Biochemist: The target is a periplasmic heavy metal sensor from Bacteroidota: MKNIFITIYLIVATFYLTNAQGPHHHGNYEQLKAQKVAFITERLDLTPNEAQLFWPLYNELEKKIDALKDDRRSLKQVCGKELESSTMSDKEIEVIADNFVKGQLQEAKLLEEYHLKFKKILPPRKILLLYHTENEFKRHLLHQIKGGGGKGHGANIGGVE

The starting minibinder is: SLSFRERVEILVYLGLGNDDDEDLMPLIDEVIEAFREEAGDNEEQKELVRRATDKIYFYAGRE

Folding the sequences together gives this model.
Amino acid sequence: MKNIFITIYLIVATFYLTNAQGPHHHGNYEQLKAQKVAFITERLDLTPNEAQLFWPLYNELEKKIDALKDDRRSLKQVCGKELESSTMSDKEIEVIADNFVKGQLQEAKLLEEYHLKFKKILPPRKILLLYHTENEFKRHLLHQIKGGGGKGHGANIGGVE
Amino acid sequence: SLSFRERVEILVYLGLGNDDDEDLMPLIDEVIEAFREEAGDNEEQKELVRRATDKIYFYAGRE
Repeated sequence: MKNIFITIYLIVATFYLTNAQGPHHHGNYEQLKAQKVAFITERLDLTPNEAQLFWPLYNELEKKIDALKDDRRSLKQVCGKELESSTMSDKEIEVIADNFVKGQLQEAKLLEEYHLKFKKILPPRKILLLYHTENEFKRHLLHQIKGGGGKGHGANIGGVE
Repeated sequence: SLSFRERVEILVYLGLGNDDDEDLMPLIDEVIEAFREEAGDNEEQKELVRRATDKIYFYAGRE
């Protein structure tokens, strides 16, 4: 069902895969992930021991968050279709509405669970920096792609002098 | 350096992952508009931006 939307955007992405001279489509994703790792590691000044404990935990959280966001994406799509041409029973609509609220609660609980785990391995200042740095990284990438890719300097765009 | 297609792919990645971030979405809108301007009359690039925009905003219910 939702495969149609994924298929359309995957077709666009796989069009780039037929370019044998360019980097692999998956290579760009892995490059971005490596850039994120470097950005966060530097901004938090993670020691080798902290990084060894932090990254498996952070990657685990990201996977779980991505799964929850996929579920909410599906719910938003169903909601949009129902608002355009109503075909569902009141009971089906109620389940969708309940799941919107449940999804938000599930994400908040997941974030709190992992926050407690981060507290066991990082000092409080680095945890606060993590949450700030995540938003900074997203803005950094957006500015980078708006400006034509830049020169690959992951320059700090943040409140760190 | 990144091609136009690669930059659009990164935009979609960021947009899909952060569609509920009210502070980030205005910047995403700015990048979309910049890509529309860069594409100009190039039909392939225009279509890439159109499809990326639809994918990002389908879940937000925006037009």

Where do they meet?

Structural biologist: The binder's three helices cover a mostly helical site. Target Leu32, Leu141, Leu142 and Ile145 offer hydrophobic surface, alongside basic Lys69, Arg72, Arg73, Lys76, Lys138, Arg139 and Lys146. All structures and binding outcomes here are computed, not measured.

Biochemist: Taking the start as the baseline, does L11F/D23N/E30Y/F58I increase binding, decrease it or leave it unchanged?

Structural biologist: Predicted binding decreases sharply. Binder Glu30 paired with target Lys146, a salt bridge tyrosine cannot make, and binder Phe58 rested against target Gln77. No reliable pose emerges, so the cause is uncertain.

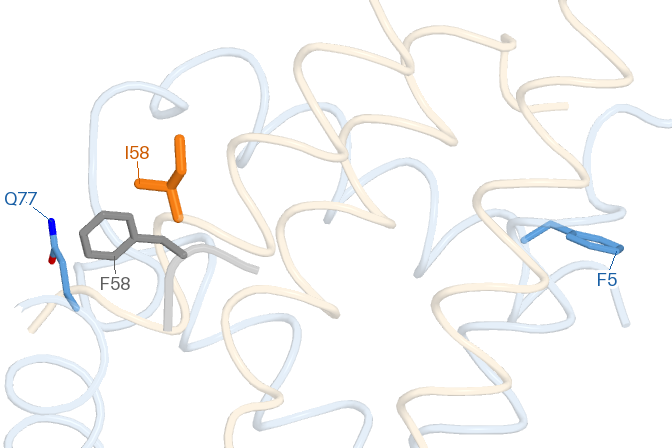
F58I near target Gln77, with the old side chain gray, the new one orange and target residues blue. The close-ups each come from a single predicted structure, whose polar contacts are dashed; the text counts only contacts that most of the models share.

Biochemist: Is E6K/R7Y/E9V an improvement or a regression?

Structural biologist: A large predicted regression. In the binder's first helix, Glu6 touched target Asn28, while Arg7 and Glu9 hydrogen-bonded to the target's Ile145 backbone and His25, respectively. Losing those bonds may matter, but this candidate has no dependable pose.

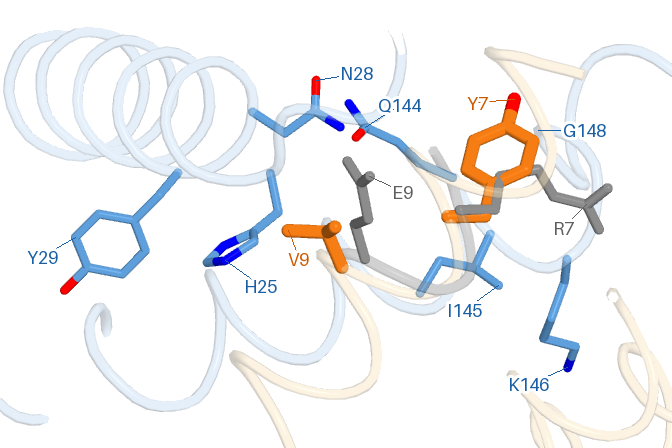
R7Y and E9V near target His25, Ile145 and Gly148.

Biochemist: Does D20E/L24K/K55E enhance affinity?

Structural biologist: No, predicted affinity is comparable. The binder shifts, losing position 20's salt bridge to target Arg72 and most of position 24's packing. New salt bridges, from binder Glu55 to target Arg73 and binder Asp19 to target Lys138, may compensate.

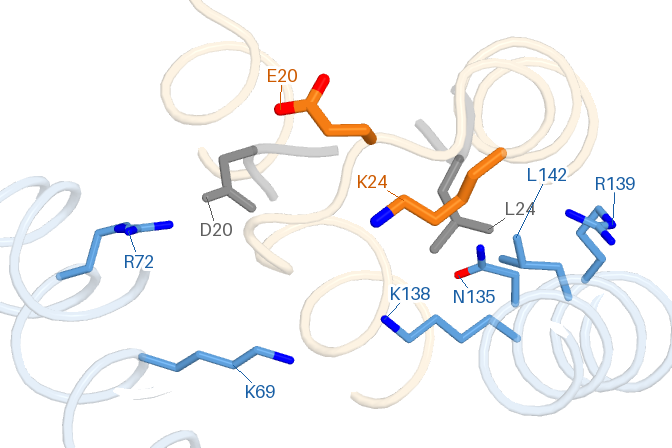
L24K and D20E near target Arg72, Lys138 and Leu142.

Biochemist: Would you expect E6Y/R7E/L27F/A52K to help the binder engage?

Structural biologist: No, it should hinder engagement severely. Glutamate cannot donate binder Arg7's hydrogen bond, and a ring may fit poorly where binder Leu27 met target Arg139, Leu142 and His143. Without a credible pose, both ideas remain tentative.

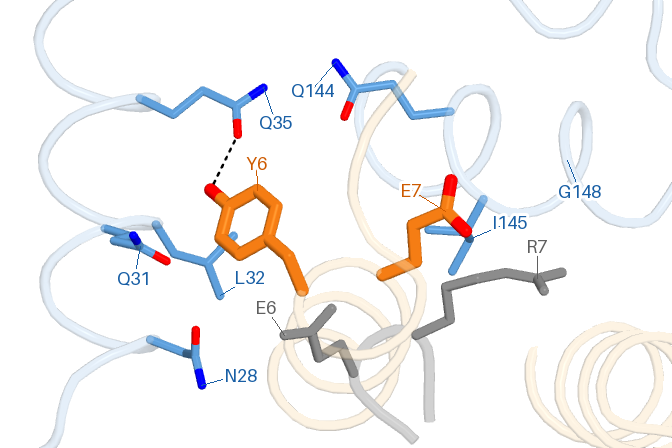
E6Y and R7E near target Asn28, Ile145 and Gly148.

Biochemist: Does L2S/G17W/K55I/F58T improve binding, or is it a liability?

Structural biologist: Neither; it's predicted to be neutral. Binder position 17 switches its backbone hydrogen bond from target Lys69 to Lys138, which binder Asn18 releases. Binder Thr58 replaces packing against target Gln77 with a backbone hydrogen bond. These exchanges seem to balance.

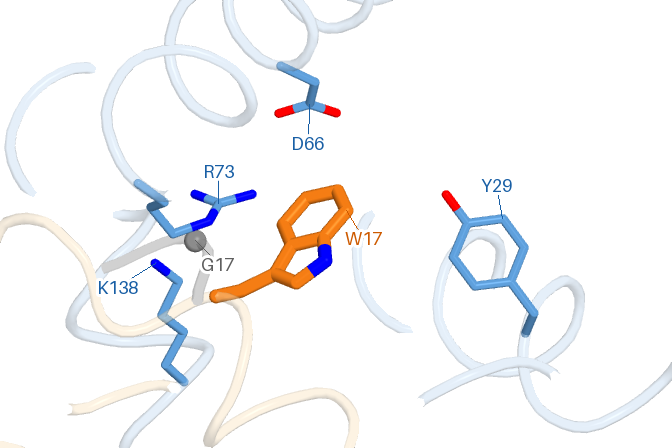
G17W near target Tyr29, Asp66 and Lys138.

Biochemist: Could L14F/R51K/K55I cost the binder some grip?

Structural biologist: Yes, the predicted grip loosens drastically, with no convincing pose. Binder Leu14 nestled against target Lys138, Leu141 and Leu142, whereas binder positions 51 and 55 made no lasting contact. I suspect the ring crowds that patch.

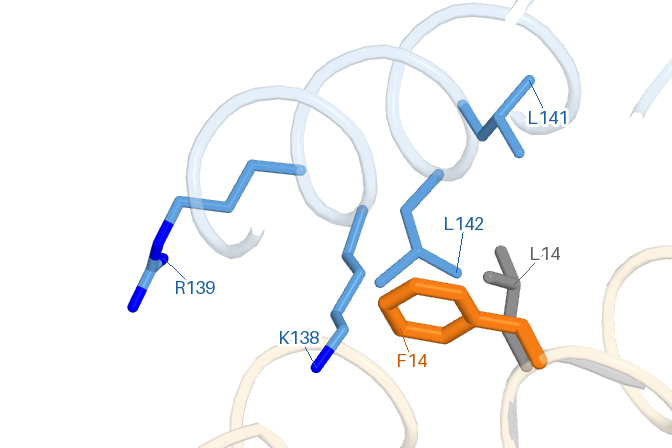
L14F laid onto the earlier pose, near target Lys138, Leu141 and Leu142.

Biochemist: How would you classify the effect of L16E/V31H/F35M/L48I?

Structural biologist: Predicted binding is essentially unchanged. Binder His31 keeps valine's contacts with target Leu142, Ile145 and Lys146, but binder Met35 leaves Ile145. The shifted binder also loses Arg7's hydrogen bond, perhaps offset by its Leu11 and Tyr13 settling against target Ile145 and Leu141.

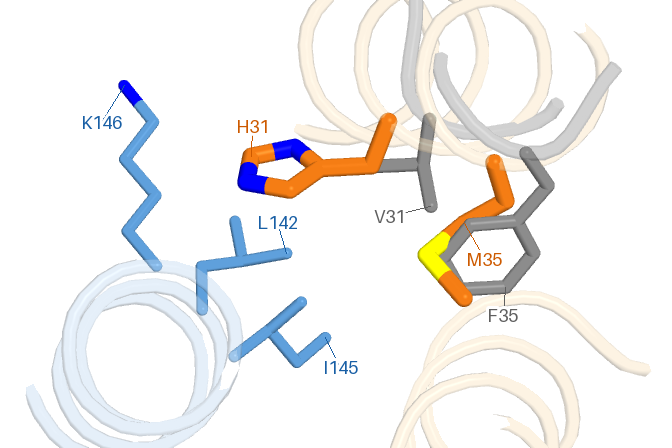
V31H and F35M near target Leu142, Ile145 and Lys146.

Biochemist: Is G17K/D19E/E37K/A60S an improvement or a regression?

Structural biologist: A predicted improvement, and it becomes the baseline. Binder Lys17, ending the first helix, keeps the backbone bond to target Lys69 and adds a salt bridge to target Asp66. In the binder's loop, position 19 switches from target Lys76 to Arg73, and Asp20 picks up Lys76. Better charge pairing is plausible, though no mutation is isolated.

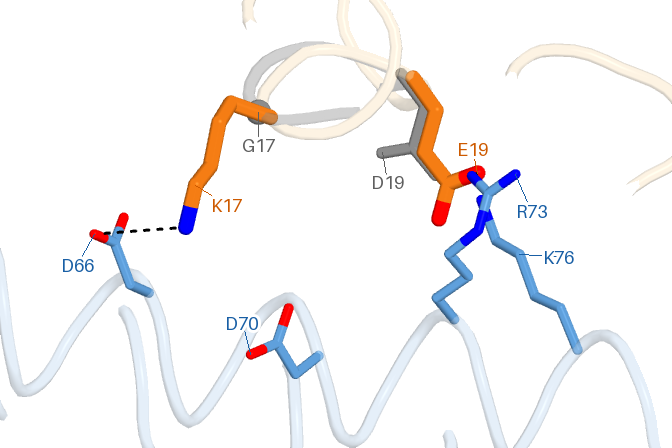
G17K and D19E near target Asp66, Arg73 and Lys76.

Biochemist: Does L14M/E19R/L27F/A34P enhance affinity over that baseline?

Structural biologist: No, predicted affinity is greatly diminished. Binder Met14 still packs, and binder Arg19 trades target Arg73 for Asp70. But the binder's second helix loses contacts: Phe27 with target Arg139, and Pro34 and Glu30 with target Lys146. Proline may distort that helix.

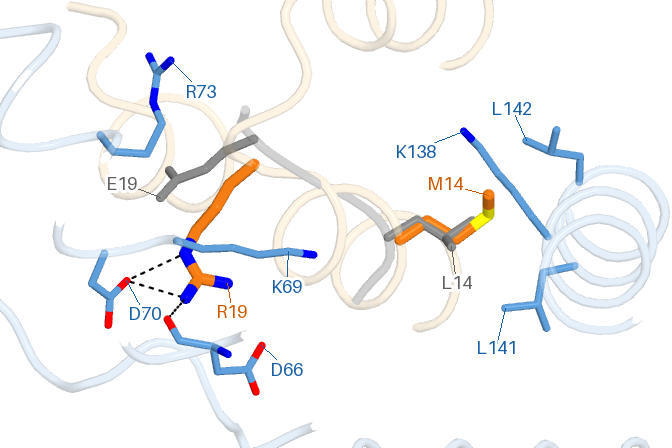
E19R and L14M near target Asp70, Arg73 and Leu142, with the old binder laid onto the new pose.

Biochemist: Would you expect E19D/L27V/K55I/E63R to help?

Structural biologist: No, it should hinder engagement. Binder Asp19 loses the salt bridge to target Arg73, and binder Val27 keeps target Leu142 but misses Arg139; shorter reach may explain both. Hydrogen bonds from binder positions 17, 18 and 55 also disappear.

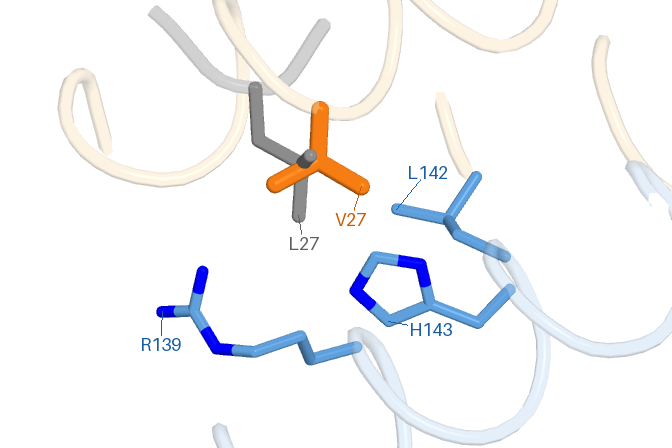
L27V near target Arg139, Leu142 and His143.

Biochemist: Does E30N/A34E/I56P improve binding, or is it a liability?

Structural biologist: It's a predicted liability. Neutral binder Asn30 gives up the salt bridge to target Lys146, and binder Glu34 only grazes that lysine, where alanine packed. Proline at 56 may also strain the binder's third helix.

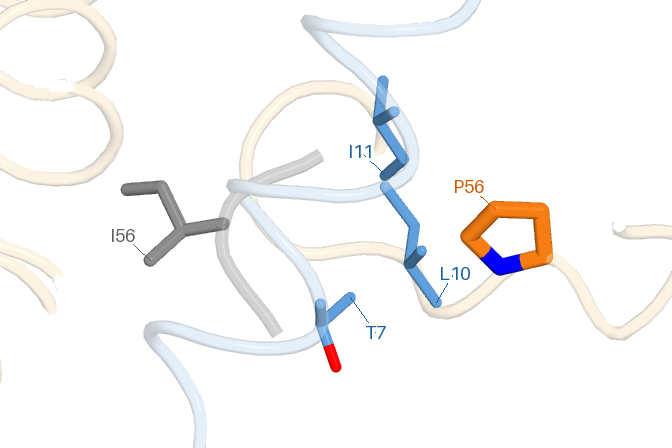
I56P near target Thr7, Leu10 and Ile11, with the old binder laid onto the new pose.

Biochemist: Could K17F/V31T/F35L/E63F cost some grip?

Structural biologist: Yes, the modelled grip loosens. Binder Phe17 lies against target Asp66 and Arg73 but cannot form lysine's salt bridge, and binder Leu35 hardly reaches target Ile145. Binder Thr31 keeps its contacts, and new packing by binder Phe63 apparently cannot cover the losses.

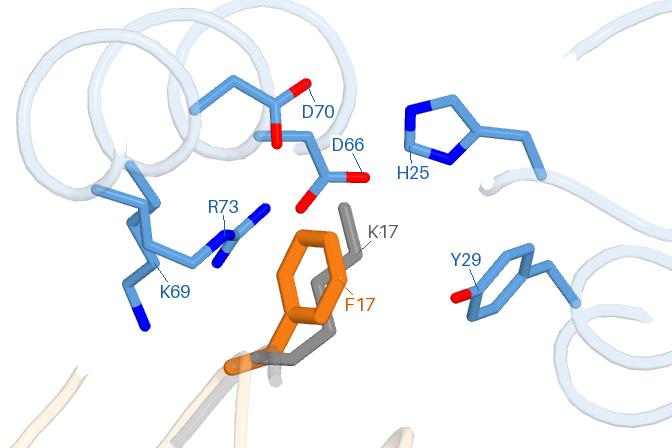
K17F near target Asp66, Lys69 and Arg73.

Biochemist: How would you classify the effect of G15A/M25F/L27M?

Structural biologist: Predicted binding increases, making this the baseline. Flexible binder Met27 holds target Arg139 and Leu142 and regains His143. Binder Ala15 and Phe25 make no lasting target contact, but might stabilize the fold. Salt bridges also rearrange: binder Glu19 moves from target Arg73 to Arg72, and binder Asp21 gains target Lys138. The credit can't be divided.

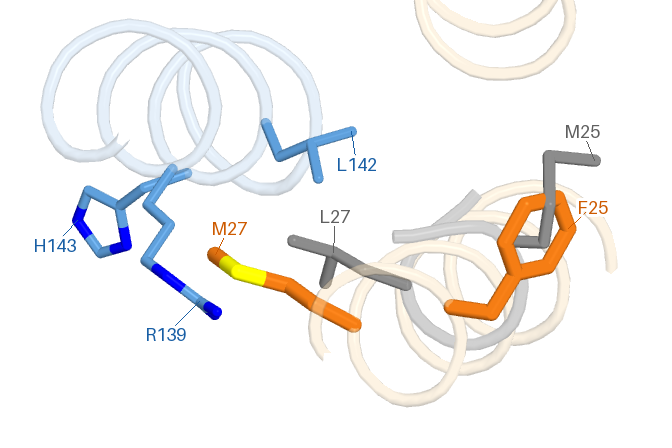
L27M and M25F near target Arg139, Leu142 and His143.

Biochemist: Is L11M/F58D/Y59E an improvement or a regression?

Structural biologist: A predicted regression. Binder Phe58 and Tyr59 lay along target Arg73, Lys76 and Gln77; the acids lose that packing without gaining salt bridges. Binder Met11 also slips from target Ile145. Negative charge alone seems insufficient on this basic surface.

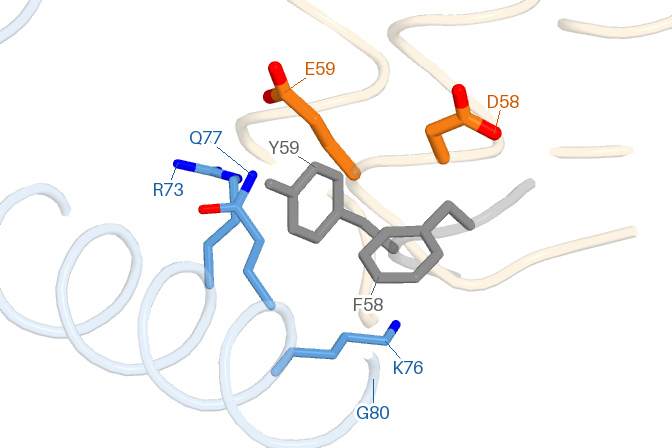
Y59E and F58D near target Arg73, Lys76 and Gln77.

Biochemist: Does R7H/K17W/E30Y enhance affinity?

Structural biologist: No, predicted affinity falls steeply, with no trustworthy pose. The binder loses the side chains that bonded to the target's Ile145 and Lys146 backbone and paired with target Asp66 and Lys146. Trp17 was tolerated earlier, but then there was no salt bridge to lose.

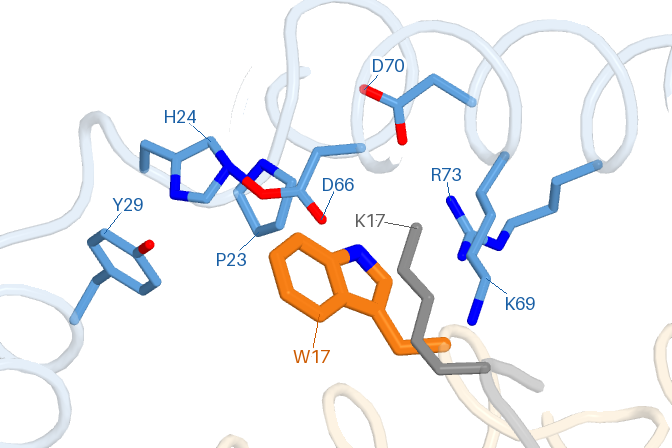
K17W near target Tyr29, Asp66 and Lys69.

Biochemist: Would you expect L14R/K17S/E19T/L24I to help?

Structural biologist: No, it should hinder engagement badly. Binder Arg14 would bring charge against target Leu141 and Leu142, while binder Ser17 and Thr19 cannot make salt bridges. That is inference, since no pose is well defined.

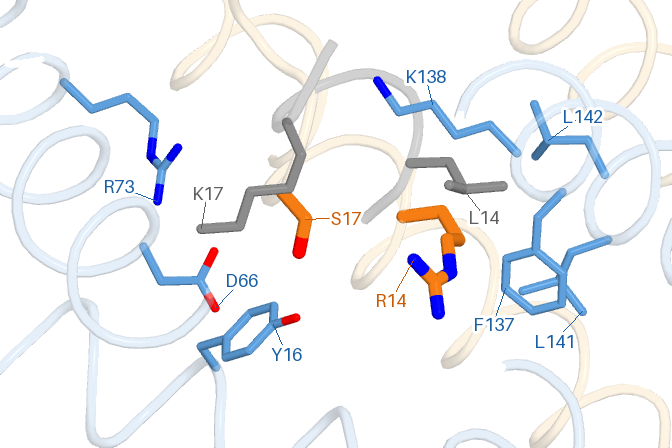
K17S and L14R near target Asp66, Leu141 and Leu142.

Biochemist: Which design is best overall?

Structural biologist: The one carrying G17K/D19E/E37K/A60S and G15A/M25F/L27M, predicted to bind far better than the start: SLSFRERVEILVYLALKNEDDEDLFPMIDEVIEAFRKEAGDNEEQKELVRRATDKIYFYSGRE

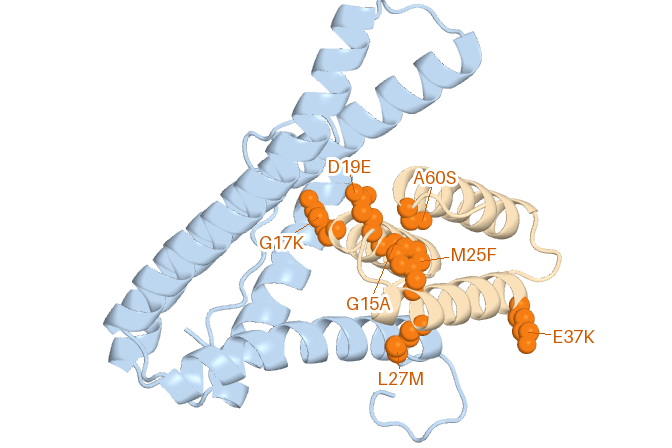
The final complex, target pale blue and binder pale orange, with side chains that differ from the start as orange spheres.

Biochemist: So what does this target want from a binder?

Structural biologist: The predictions favor hydrophobic packing bordered by matched charges. Binder Ile10, Leu11, Leu14, Leu24, Met27, Ile28, Val31 and Phe35 cover the patch around target Leu141, Leu142 and Ile145, while binder Phe58 and Tyr59 lie along target Lys76. Around these, they favor Arg7 for the target backbone, Lys17 for target Asp66, acids at 19 to 21 for target Arg72, Lys76 and Lys138, and Glu30 for target Lys146.

They disfavor replacing binder Arg7, Leu14 or Glu30, phenylalanine or valine at 27, paired acids at 58 and 59, and proline within helices. Binder positions 24, 31 and 58 show some tolerance. Because mutations always came in groups, each single-position preference remains an inference.